# Mutating a helical minibinder against a Lentisphaerota phosphatase domain

The starting design is a 63-residue minibinder, two helices joined by a short loop, that lies across a tyrosine-specific protein phosphatase domain-containing protein from Lentisphaerota. All structures and outcomes here come from computation, not experiment.

Target sequence: MKIRVLPRAFFEKIKGTPDEIELLDGSKIISINSSWGWDSEPPFSPALREHAHLLVLNFDDIANEPETPEDLGRAVMFSPEMAERIMRFVDDGRMPLLVHCAAGISRSGAVGEVLNWYFNRYLTDNKTDYHDFIQNNRQILPNPLVRKIMMKVLTG

Starting binder: DLDSIIFKIREQEKIMQKIVVEIFALKQDSKEWNFLFKKLQKEIEIYQKLHKEYDEEYKRQKQ

Computed backbone of the complex, before any changes:
């Protein structure tokens, strides 16, 4: 499974151009957006937001579970239900996957890292794709809460 | 006060994403790529410090 972790700005640059639909035709895209602010709307043309190869999620870059639910305030934490949506969306992992968040580092880095391990080492022995992910996505610093929740959903 | 730290975090994300886009347009491990990757690492350190400041301020307010 080929996996690439990208910044939001990559998709903003191609929005409304022929490259936008070309990517969606050839790849699945997980669009991670914040719950509010400048990066809360997916960086895709409105006509393509219902595309079968696009999964839109909204959650904030929260590294640790809060002590109480009230401590979240307006923030949205990554959830097991979102992890299950990711797994249903990726399905058998045959299509190339693109994952973005704001910077392409923390939230999308965690999702990309876990899916790379799951599809390229745990389910298969695809050493080439496994090492290509690591080599091609050297910018990531995976969010530990997203990693923890994804791993728990995958391993039970 | 927590809001001011959140604002800085969100602004730092804008800085980082621009550098990541520039890095992806370059040949990996080229001189230009290595220069920008170093710059990105410094911006990531700032991002990590801002998150630490948020966590510390949050704990202080909850005492």
């Amino acid at each position: 499974m080929k996996i690439r972790v990208l910044p939001r700005a990559f998709f903003e640059k191609i929005k409304g151009t022929p490259d936008e639909i070309e990517l969606l035709d050839g790849s699945k895209i997980i669009s991670i957006n914040s719950s509010w602010g400048w990066d809360s709307e997916p960086p895709f043309s409105p006509a393509l937001r219902e595309h079968a190869h696009l999964l839109v999620l909204n959650f904030d870059d929260i590294a640790n579970e809060p002590e109480t639910p009230e401590d979240l305030g307006r923030a949205v934490m990554f959830s097991p239900e979102m992890a299950e949506r990711i797994m249903r969306f990726v399905d058998d992992g045959r299509m190339p996957l693109l994952v973005h968040c704001a910077a392409g580092i923390s939230r999308s880095g965690a999702v990309g890292e876990v899916l790379n391990w799951y599809f390229n080492r745990y389910l298969t022995d695809n050493k080439t794709d496994y090492h290509d992910f690591i080599q091609n996505n050297r910018q990531i610093l995976p969010n530990p809460l997203v990693r923890k929740i994804m791993m728990k959903v995958l391993t039970g | 006060d927590l809001d001011s730290i959140i604002f800085k975090i969100r602004e730092q994300e804008k800085i980082m994403q621009k550098i990541v886009v520039e890095i992806f347009a370059l040949k990996q491990d080229s001189k230009e790529w290595n220069f920008l990757f170093k710059k990105l690492q410094k911006e990531i350190e700032i991002y990590q410090k801002l998150h630490k400041e948020y966590d510390e301020e949050y704990k202080r307010q909850k005492q």

Helix 1 of the binder runs from target Trp36 and Trp38, past Ala102, Ala103 and Ile105, to the strand carrying Leu6 and Pro7. The binder's loop reaches target Gln135 and Arg138, and helix 2 returns past target Ile105 toward the acidic loop holding Asp61 and Asp71. Each step mutates the best binder design so far.

## Step 1: Val21→Ala and Asp29→Met

This variant is predicted to bind far less tightly than the starting design. Val21 packs against target Pro7 and Ala9, while Asp29 forms a salt bridge with target Arg138. The pair removes both nonpolar bulk and a complementary charge, and no reliable pose emerges. Either loss could be responsible, and neither mutation is kept.

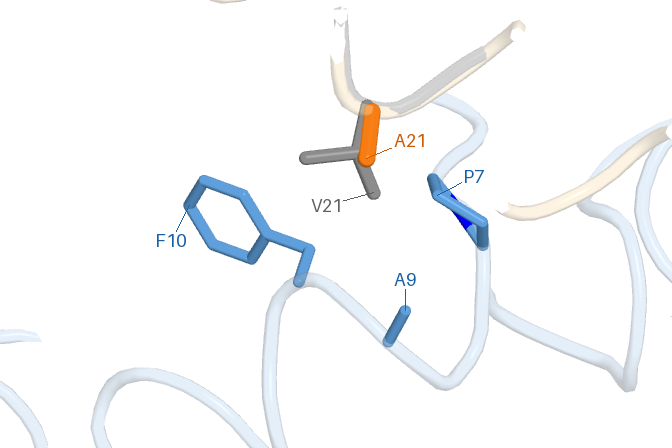
Val21→Ala, laid onto the earlier design's pose, with the old side chain gray, the new one orange and target Pro7, Ala9 and Phe10 blue. The close-ups each come from a single predicted structure, whose polar contacts are dashed; some don't hold up in repeat predictions, and the text doesn't count them.

## Step 2: Gln28→His

The variant loses a great deal of predicted affinity. Gln28, in the binder's loop, hydrogen-bonds to the backbone of target Gln135, whereas histidine only grazes Gln135 and Asn136. The rigid ring may suit this spot poorly, though the contacts don't explain so large a drop. Gln28 stays.

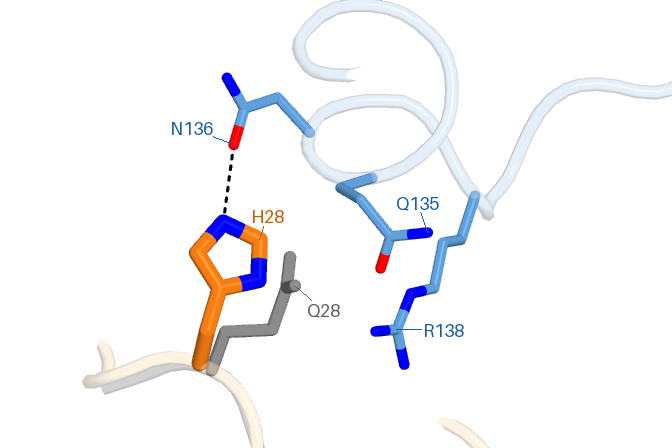
Gln28→His beside target Gln135, Asn136 and Arg138.

## Step 3: Glu13→Lys

Modelled binding is far weaker than for the starting design. Glu13, on helix 1, rests on target Ala102 near the acidic Asp39 and Asp61, so a positive charge looks attractive on paper. Yet the lysine variant has no dependable pose. Target Arg107 is also close and may repel lysine, so Glu13 remains.

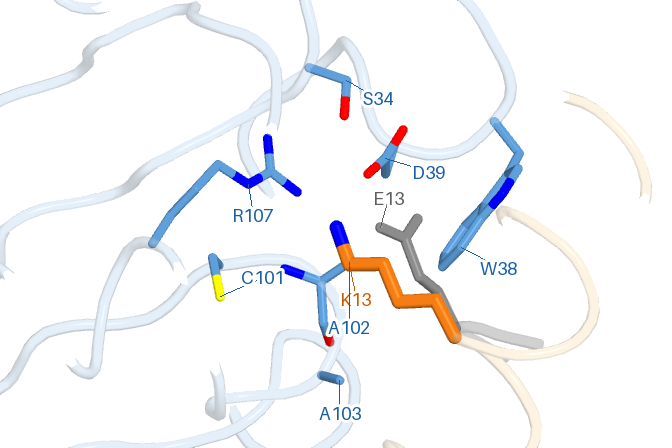
Glu13→Lys, laid onto the earlier design's pose, with target Asp39, Ala102 and Arg107.

## Step 4: Gln17→Phe

This variant is expected to bind much less tightly. Gln17, midway along helix 1, fits among target Ala9, Trp38 and Ala103 and hydrogen-bonds to the Ala9 backbone. Phenylalanine cannot make that bond and is probably too bulky. Its binding position is left uncertain, and the mutation is dropped.

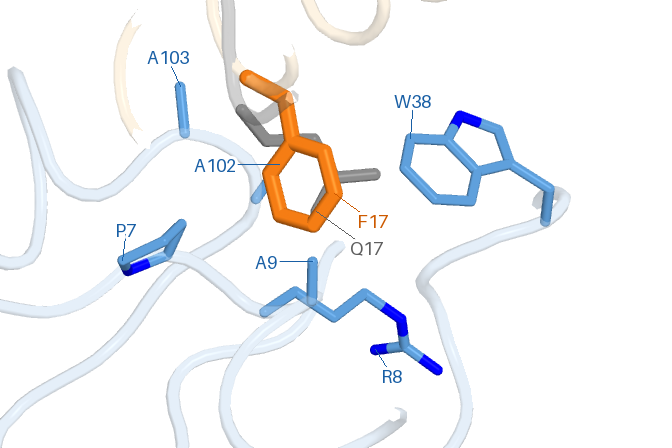
Gln17→Phe among target Ala9, Trp38, Ala102 and Ala103.

## Step 5: Gln28→Ser

Predicted affinity holds about level. Serine gives up the bond to the target Gln135 backbone and merely brushes Arg138. That bond therefore seems dispensable, and histidine's trouble more likely came from its own shape or chemistry. With nothing gained, the starting design stands.

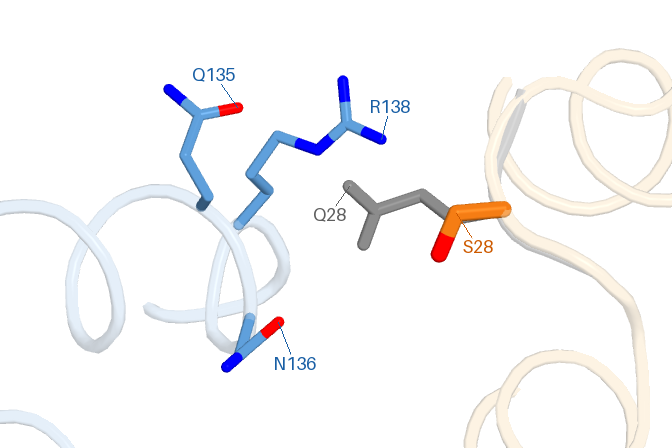
Gln28→Ser near target Gln135, Asn136 and Arg138.

## Step 6: Asp55→Trp and Lys62→Arg

The double mutant binds more strongly in the model. Near the end of helix 2, Lys62 pairs with target Asp71, and arginine's broader charged group reaches both Asp71 and Glu67. Asp55 hardly meets target Asn64, and tryptophan makes no lasting contact at this stage, though it removes a negative charge near an acidic loop.

Binder Gln17 also adds contacts with target Pro7, Ala102 and the Arg8 backbone, while Glu13 and Met16 lose some packing. The gain can't be assigned to either mutation alone, and both are carried forward.

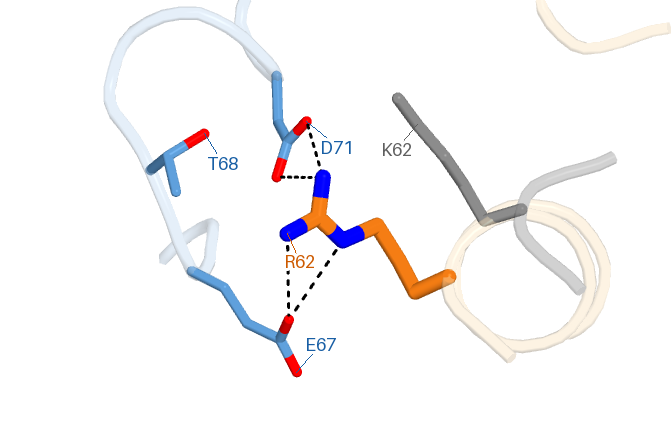
Lys62→Arg with target Glu67, Thr68 and Asp71.

## Step 7: Tyr47→Phe

This variant is predicted to bind more tightly than the best design so far. Tyr47, on helix 2, hydrogen-bonds to target Asp61. Without the hydroxyl, the ring packs against target Ser106 instead, suggesting that a plain nonpolar ring sits more comfortably here.

Farther away, binder Leu2 and Asp3 engage target Leu72 and Arg74, while Tyr58 loses its bond to target Asp71. A small resettling of the whole binder may thus contribute. Phe47 is kept.

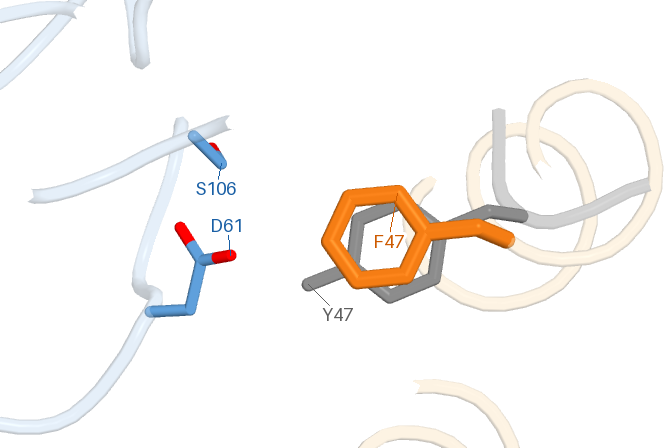
Tyr47→Phe next to target Asp61 and Ser106.

## Step 8: Gln17→Glu

The variant roughly keeps its computed affinity. Glutamate has nearly glutamine's shape, retains a hydrogen bond to the target Ala9 backbone and packs on Ala9, Ala102 and Ala103, though no longer on Trp38. Size and hydrogen bonding seem to matter more here than charge. The design continues with Gln17.

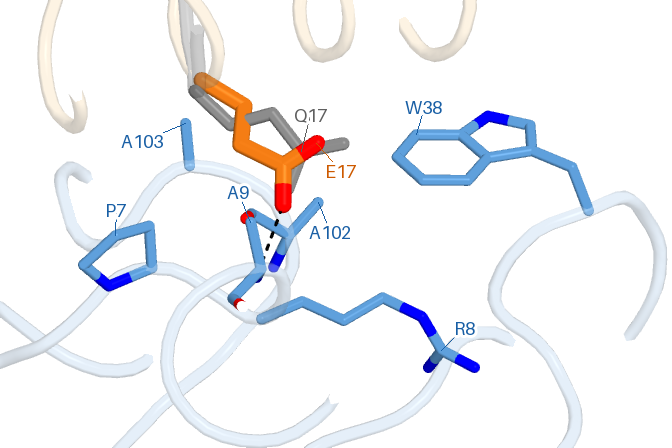
Gln17→Glu with target Ala9, Trp38, Ala102 and Ala103.

## Step 9: Arg10→Gln

Predicted binding is stronger than for the best design so far. By now Arg10, on helix 1, packs on target Ser34 and Trp36 and forms a salt bridge with Asp60. Glutamine gives these up but retains the hydrogen bonds to the Trp36 backbone and, through its own backbone, to Trp38.

Meanwhile binder His51 gains a bond to target Asp61, and Gln17 and Leu40 pick up packing on target Pro7 and Gln139. A shorter, neutral side chain may let the helices seat better. Gln10 is carried forward.

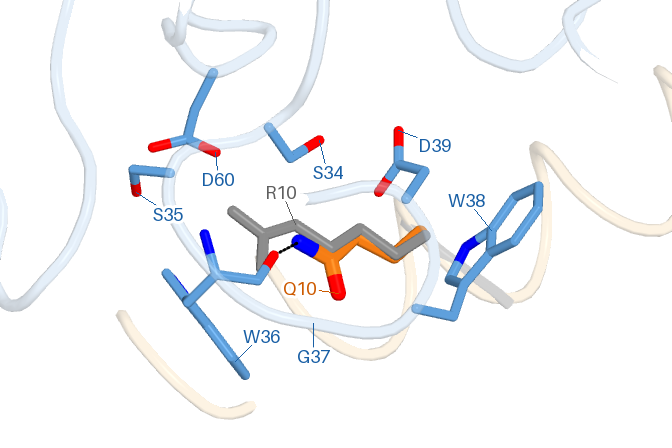
Arg10→Gln with target Ser34, Trp36, Trp38 and Asp60.

## Step 10: Gln41→Asn and Trp55→Tyr

This pair is expected to bind about as tightly as the best design so far. Position 41, on helix 2, has no steady target contact with either side chain. Trp55 has come to lie on target Asn64, Glu65 and Pro66, while tyrosine covers only Asn64. The extra coverage appears to add little, and neither mutation is adopted.

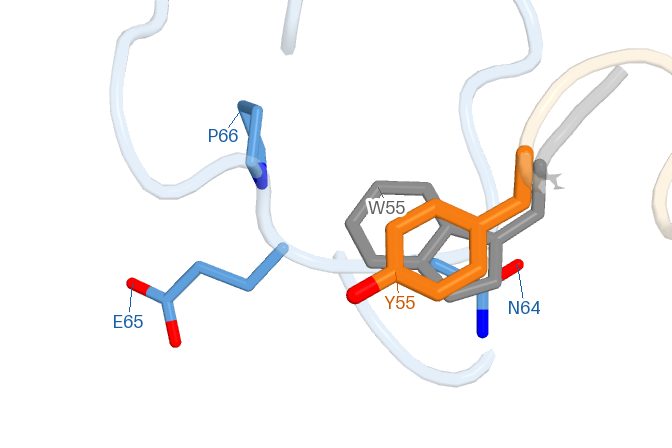
Trp55→Tyr against target Asn64, Glu65 and Pro66.

## Step 11: Gln17→Trp

Predicted affinity falls steeply. Gln17 now nestles among target Pro7, Ala9, Ala102 and Ala103 and bonds to the backbone of Arg8 and Ala9. Tryptophan, like phenylalanine, yields no trustworthy pose, which points to a snug site with no room for a ring. Gln17 stays.

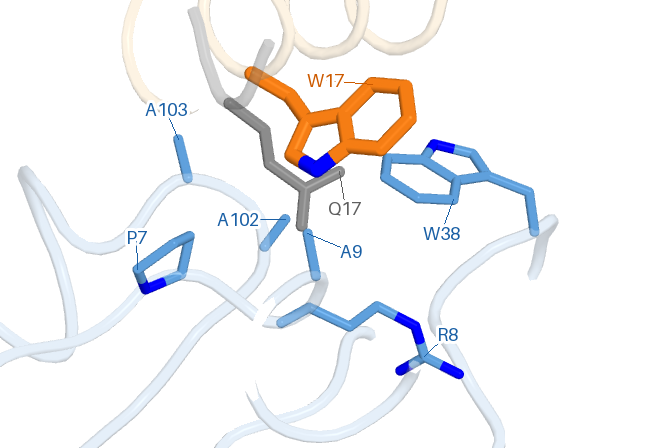
Gln17→Trp among target Pro7, Arg8, Ala9, Ala102 and Ala103.

## Step 12: Arg62→Glu

Modelled binding is about as strong as before. Arg62 forms salt bridges with target Glu67 and Asp71 and a hydrogen bond with Thr68. Glutamate loses all of these and puts a like charge near Glu67. Such pairs at an exposed helix end may be worth little because water screens them. Arg62 is retained.

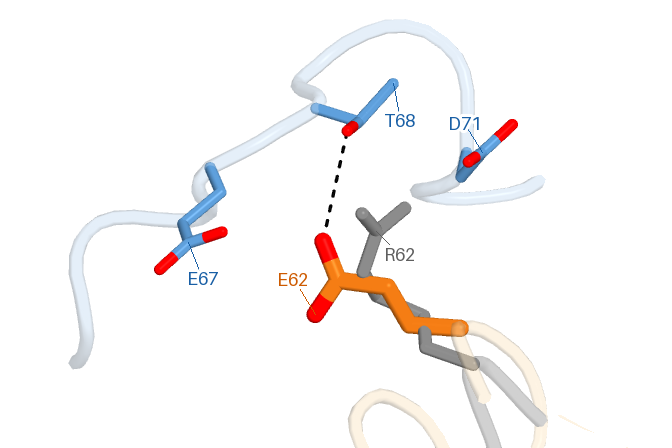
Arg62→Glu facing target Glu67, Thr68 and Asp71.

## Step 13: Leu2→Ile and Phe7→Arg

The variant is predicted to bind about as tightly as the best design so far. At the start of helix 1, Leu2 packs on target Leu72, which isoleucine only skims. Position 7 makes glancing contact with target Trp36 as either phenylalanine or arginine. Both positions look peripheral, and the design is left as it was.

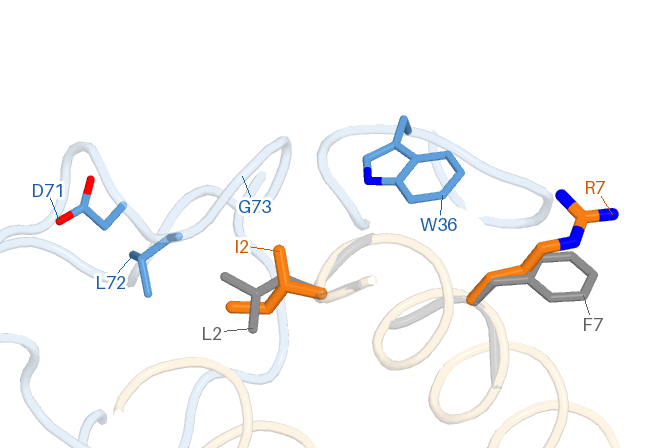
Leu2→Ile and Phe7→Arg with target Trp36, Asp71, Leu72 and Gly73.

## Step 14: Met16→Ser and Phe24→Met

This variant loses predicted affinity. On helix 1, Met16 packs against target Ile105, which serine can scarcely reach. Phe24 spans target Arg4, Leu6, Pro7 and Gln139, whereas methionine holds only Leu6 and Pro7. Thinner nonpolar packing is the likely cause, though the two mutations can't be separated. Both are discarded.

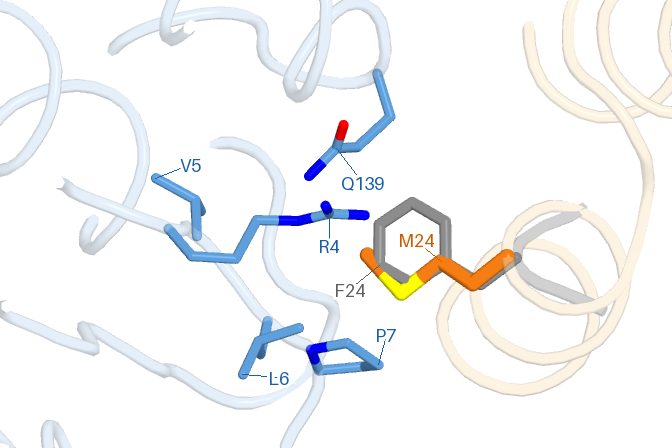
Phe24→Met with target Arg4, Leu6, Pro7 and Gln139.

## Step 15: Asp3→Glu and Gln10→Glu

Computed binding is far weaker than for the best design so far. Asp3 lies against target Arg74 and bonds to its backbone, and the longer glutamate loses that hold. Glu10 packs on target Trp38 but lacks Gln10's hydrogen bonds to Trp36 and Trp38, and it brings negative charge toward Asp39 and Asp60.

Binder Leu2 and Ile6 also lose their packing on target Leu72 and Ala75, suggesting that this end of helix 1 shifts. Either mutation could be the cause, and neither is kept.

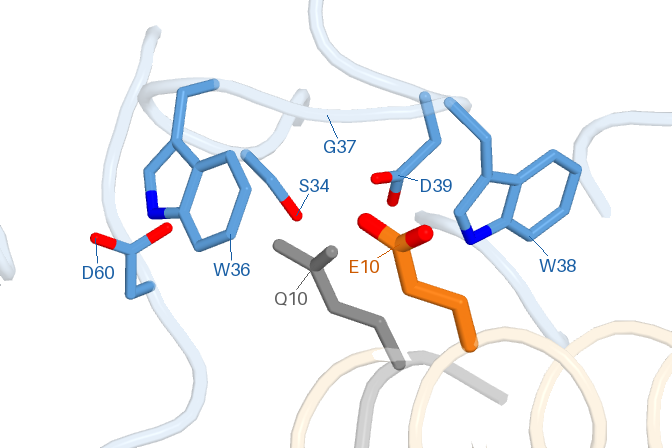
Gln10→Glu near target Trp36, Trp38, Asp39 and Asp60.

## Step 16: Arg62→Met

The variant is expected to bind about as tightly as the best design so far. Methionine trades arginine's salt bridges and hydrogen bond for simple packing on target Asp71. Positive, negative and neutral side chains all fare alike, so charge here seems unimportant. Arg62 remains.

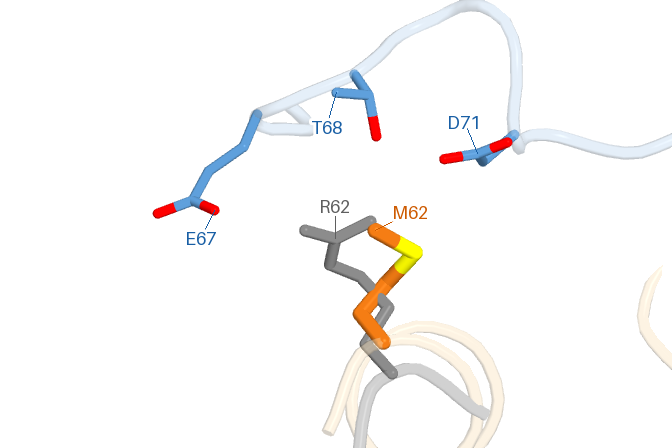
Arg62→Met with target Glu67, Thr68 and Asp71.

## Step 17: His51→Gln

Predicted affinity is essentially unchanged. His51, on helix 2, hydrogen-bonds to both the side chain and backbone of target Asp61 and packs on Ala63. Glutamine reproduces these interactions, so either polar side chain appears to serve. His51 stays in place.

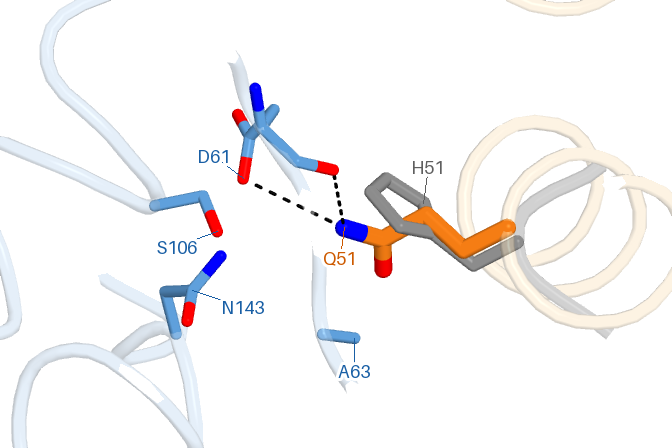
His51→Gln beside target Asp61 and Ala63.

## Step 18: Glu13→Gln

This variant binds about as strongly in the model. Glu13 now has a salt bridge with target Arg107 but still sits near Asp39 and Asp61. Glutamine sheds both attraction and repulsion, bonds to Asp61 and keeps the packing on Ala102. The changes plausibly cancel, and Glu13 is retained.

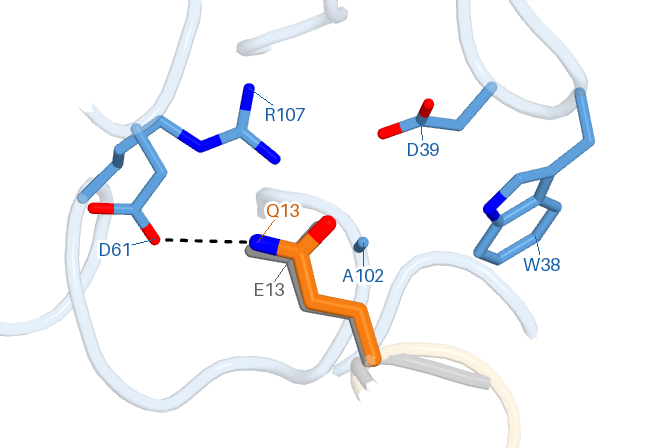
Glu13→Gln among target Asp39, Asp61, Ala102 and Arg107.

## Step 19: Lys14→Tyr

The variant is predicted to bind about as tightly as the best design so far. Lys14, on helix 1, lies against target Trp38, and tyrosine does the same, with small gains and losses elsewhere. Either a long aliphatic stem or a ring seems adequate against this tryptophan. The mutation is not taken up.

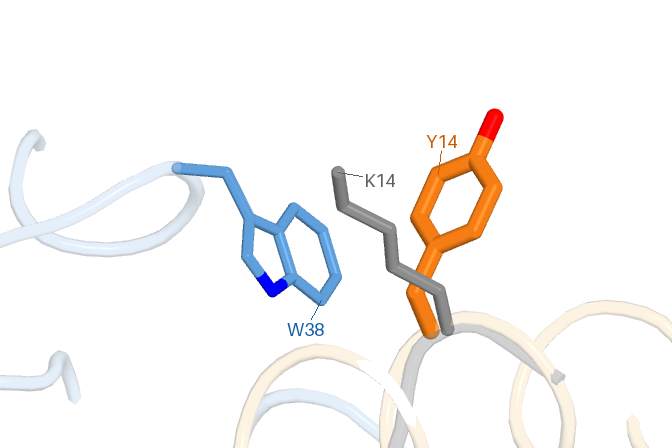
Lys14→Tyr against target Trp38.

## The resulting design

The best design overall comes from step 9 and carries Arg10→Gln, Tyr47→Phe, Asp55→Trp and Lys62→Arg. It is predicted to bind far more tightly than the start, with a confidently modelled interface.

Final binder: DLDSIIFKIQEQEKIMQKIVVEIFALKQDSKEWNFLFKKLQKEIEIFQKLHKEYWEEYKRQRQ

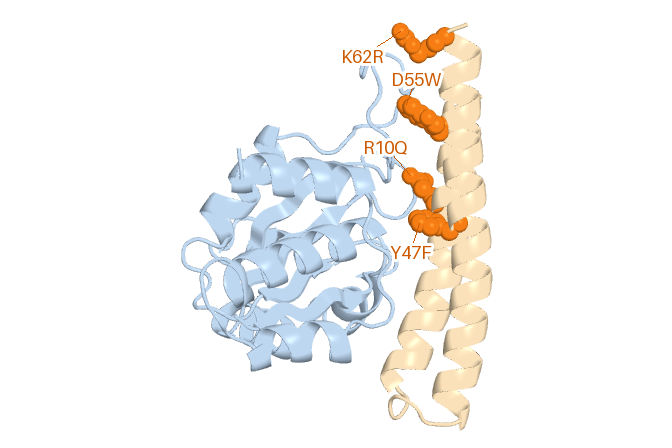
The whole final complex, with the target pale blue, the binder pale orange and side chains that differ from the start as orange spheres.

## What this target wants from a binder

The predictions favor a nonpolar core, with binder Met16, Val20, Val21, Phe24, Leu40 and Ile44 covering the target surface around Pro7, Ile105 and Gln139. Trimming it looks costly, although the evidence comes from paired mutations, one of which also removed binder Asp29's salt bridge to target Arg138. Within this region, binder position 17 needs a slim side chain, glutamine or glutamate, that can bond to the target Ala9 backbone.

Around the core, the predictions prefer binder Gln10 to arginine beside target Trp36, and binder Phe47 to tyrosine beside target Ser106. Binder position 13 accepts glutamate or glutamine, and position 51 accepts histidine or glutamine as a partner for target Asp61. Binder positions 2, 7, 14, 41, 55 and 62 tolerate the alternatives tried on the improved design.

The changes to avoid, as modelled, are aromatic rings at binder position 17, lysine at 13, histidine at 28, and glutamates at 3 and 10 together. Overall, close fit and backbone hydrogen bonds appear to count for more on this target than added salt bridges.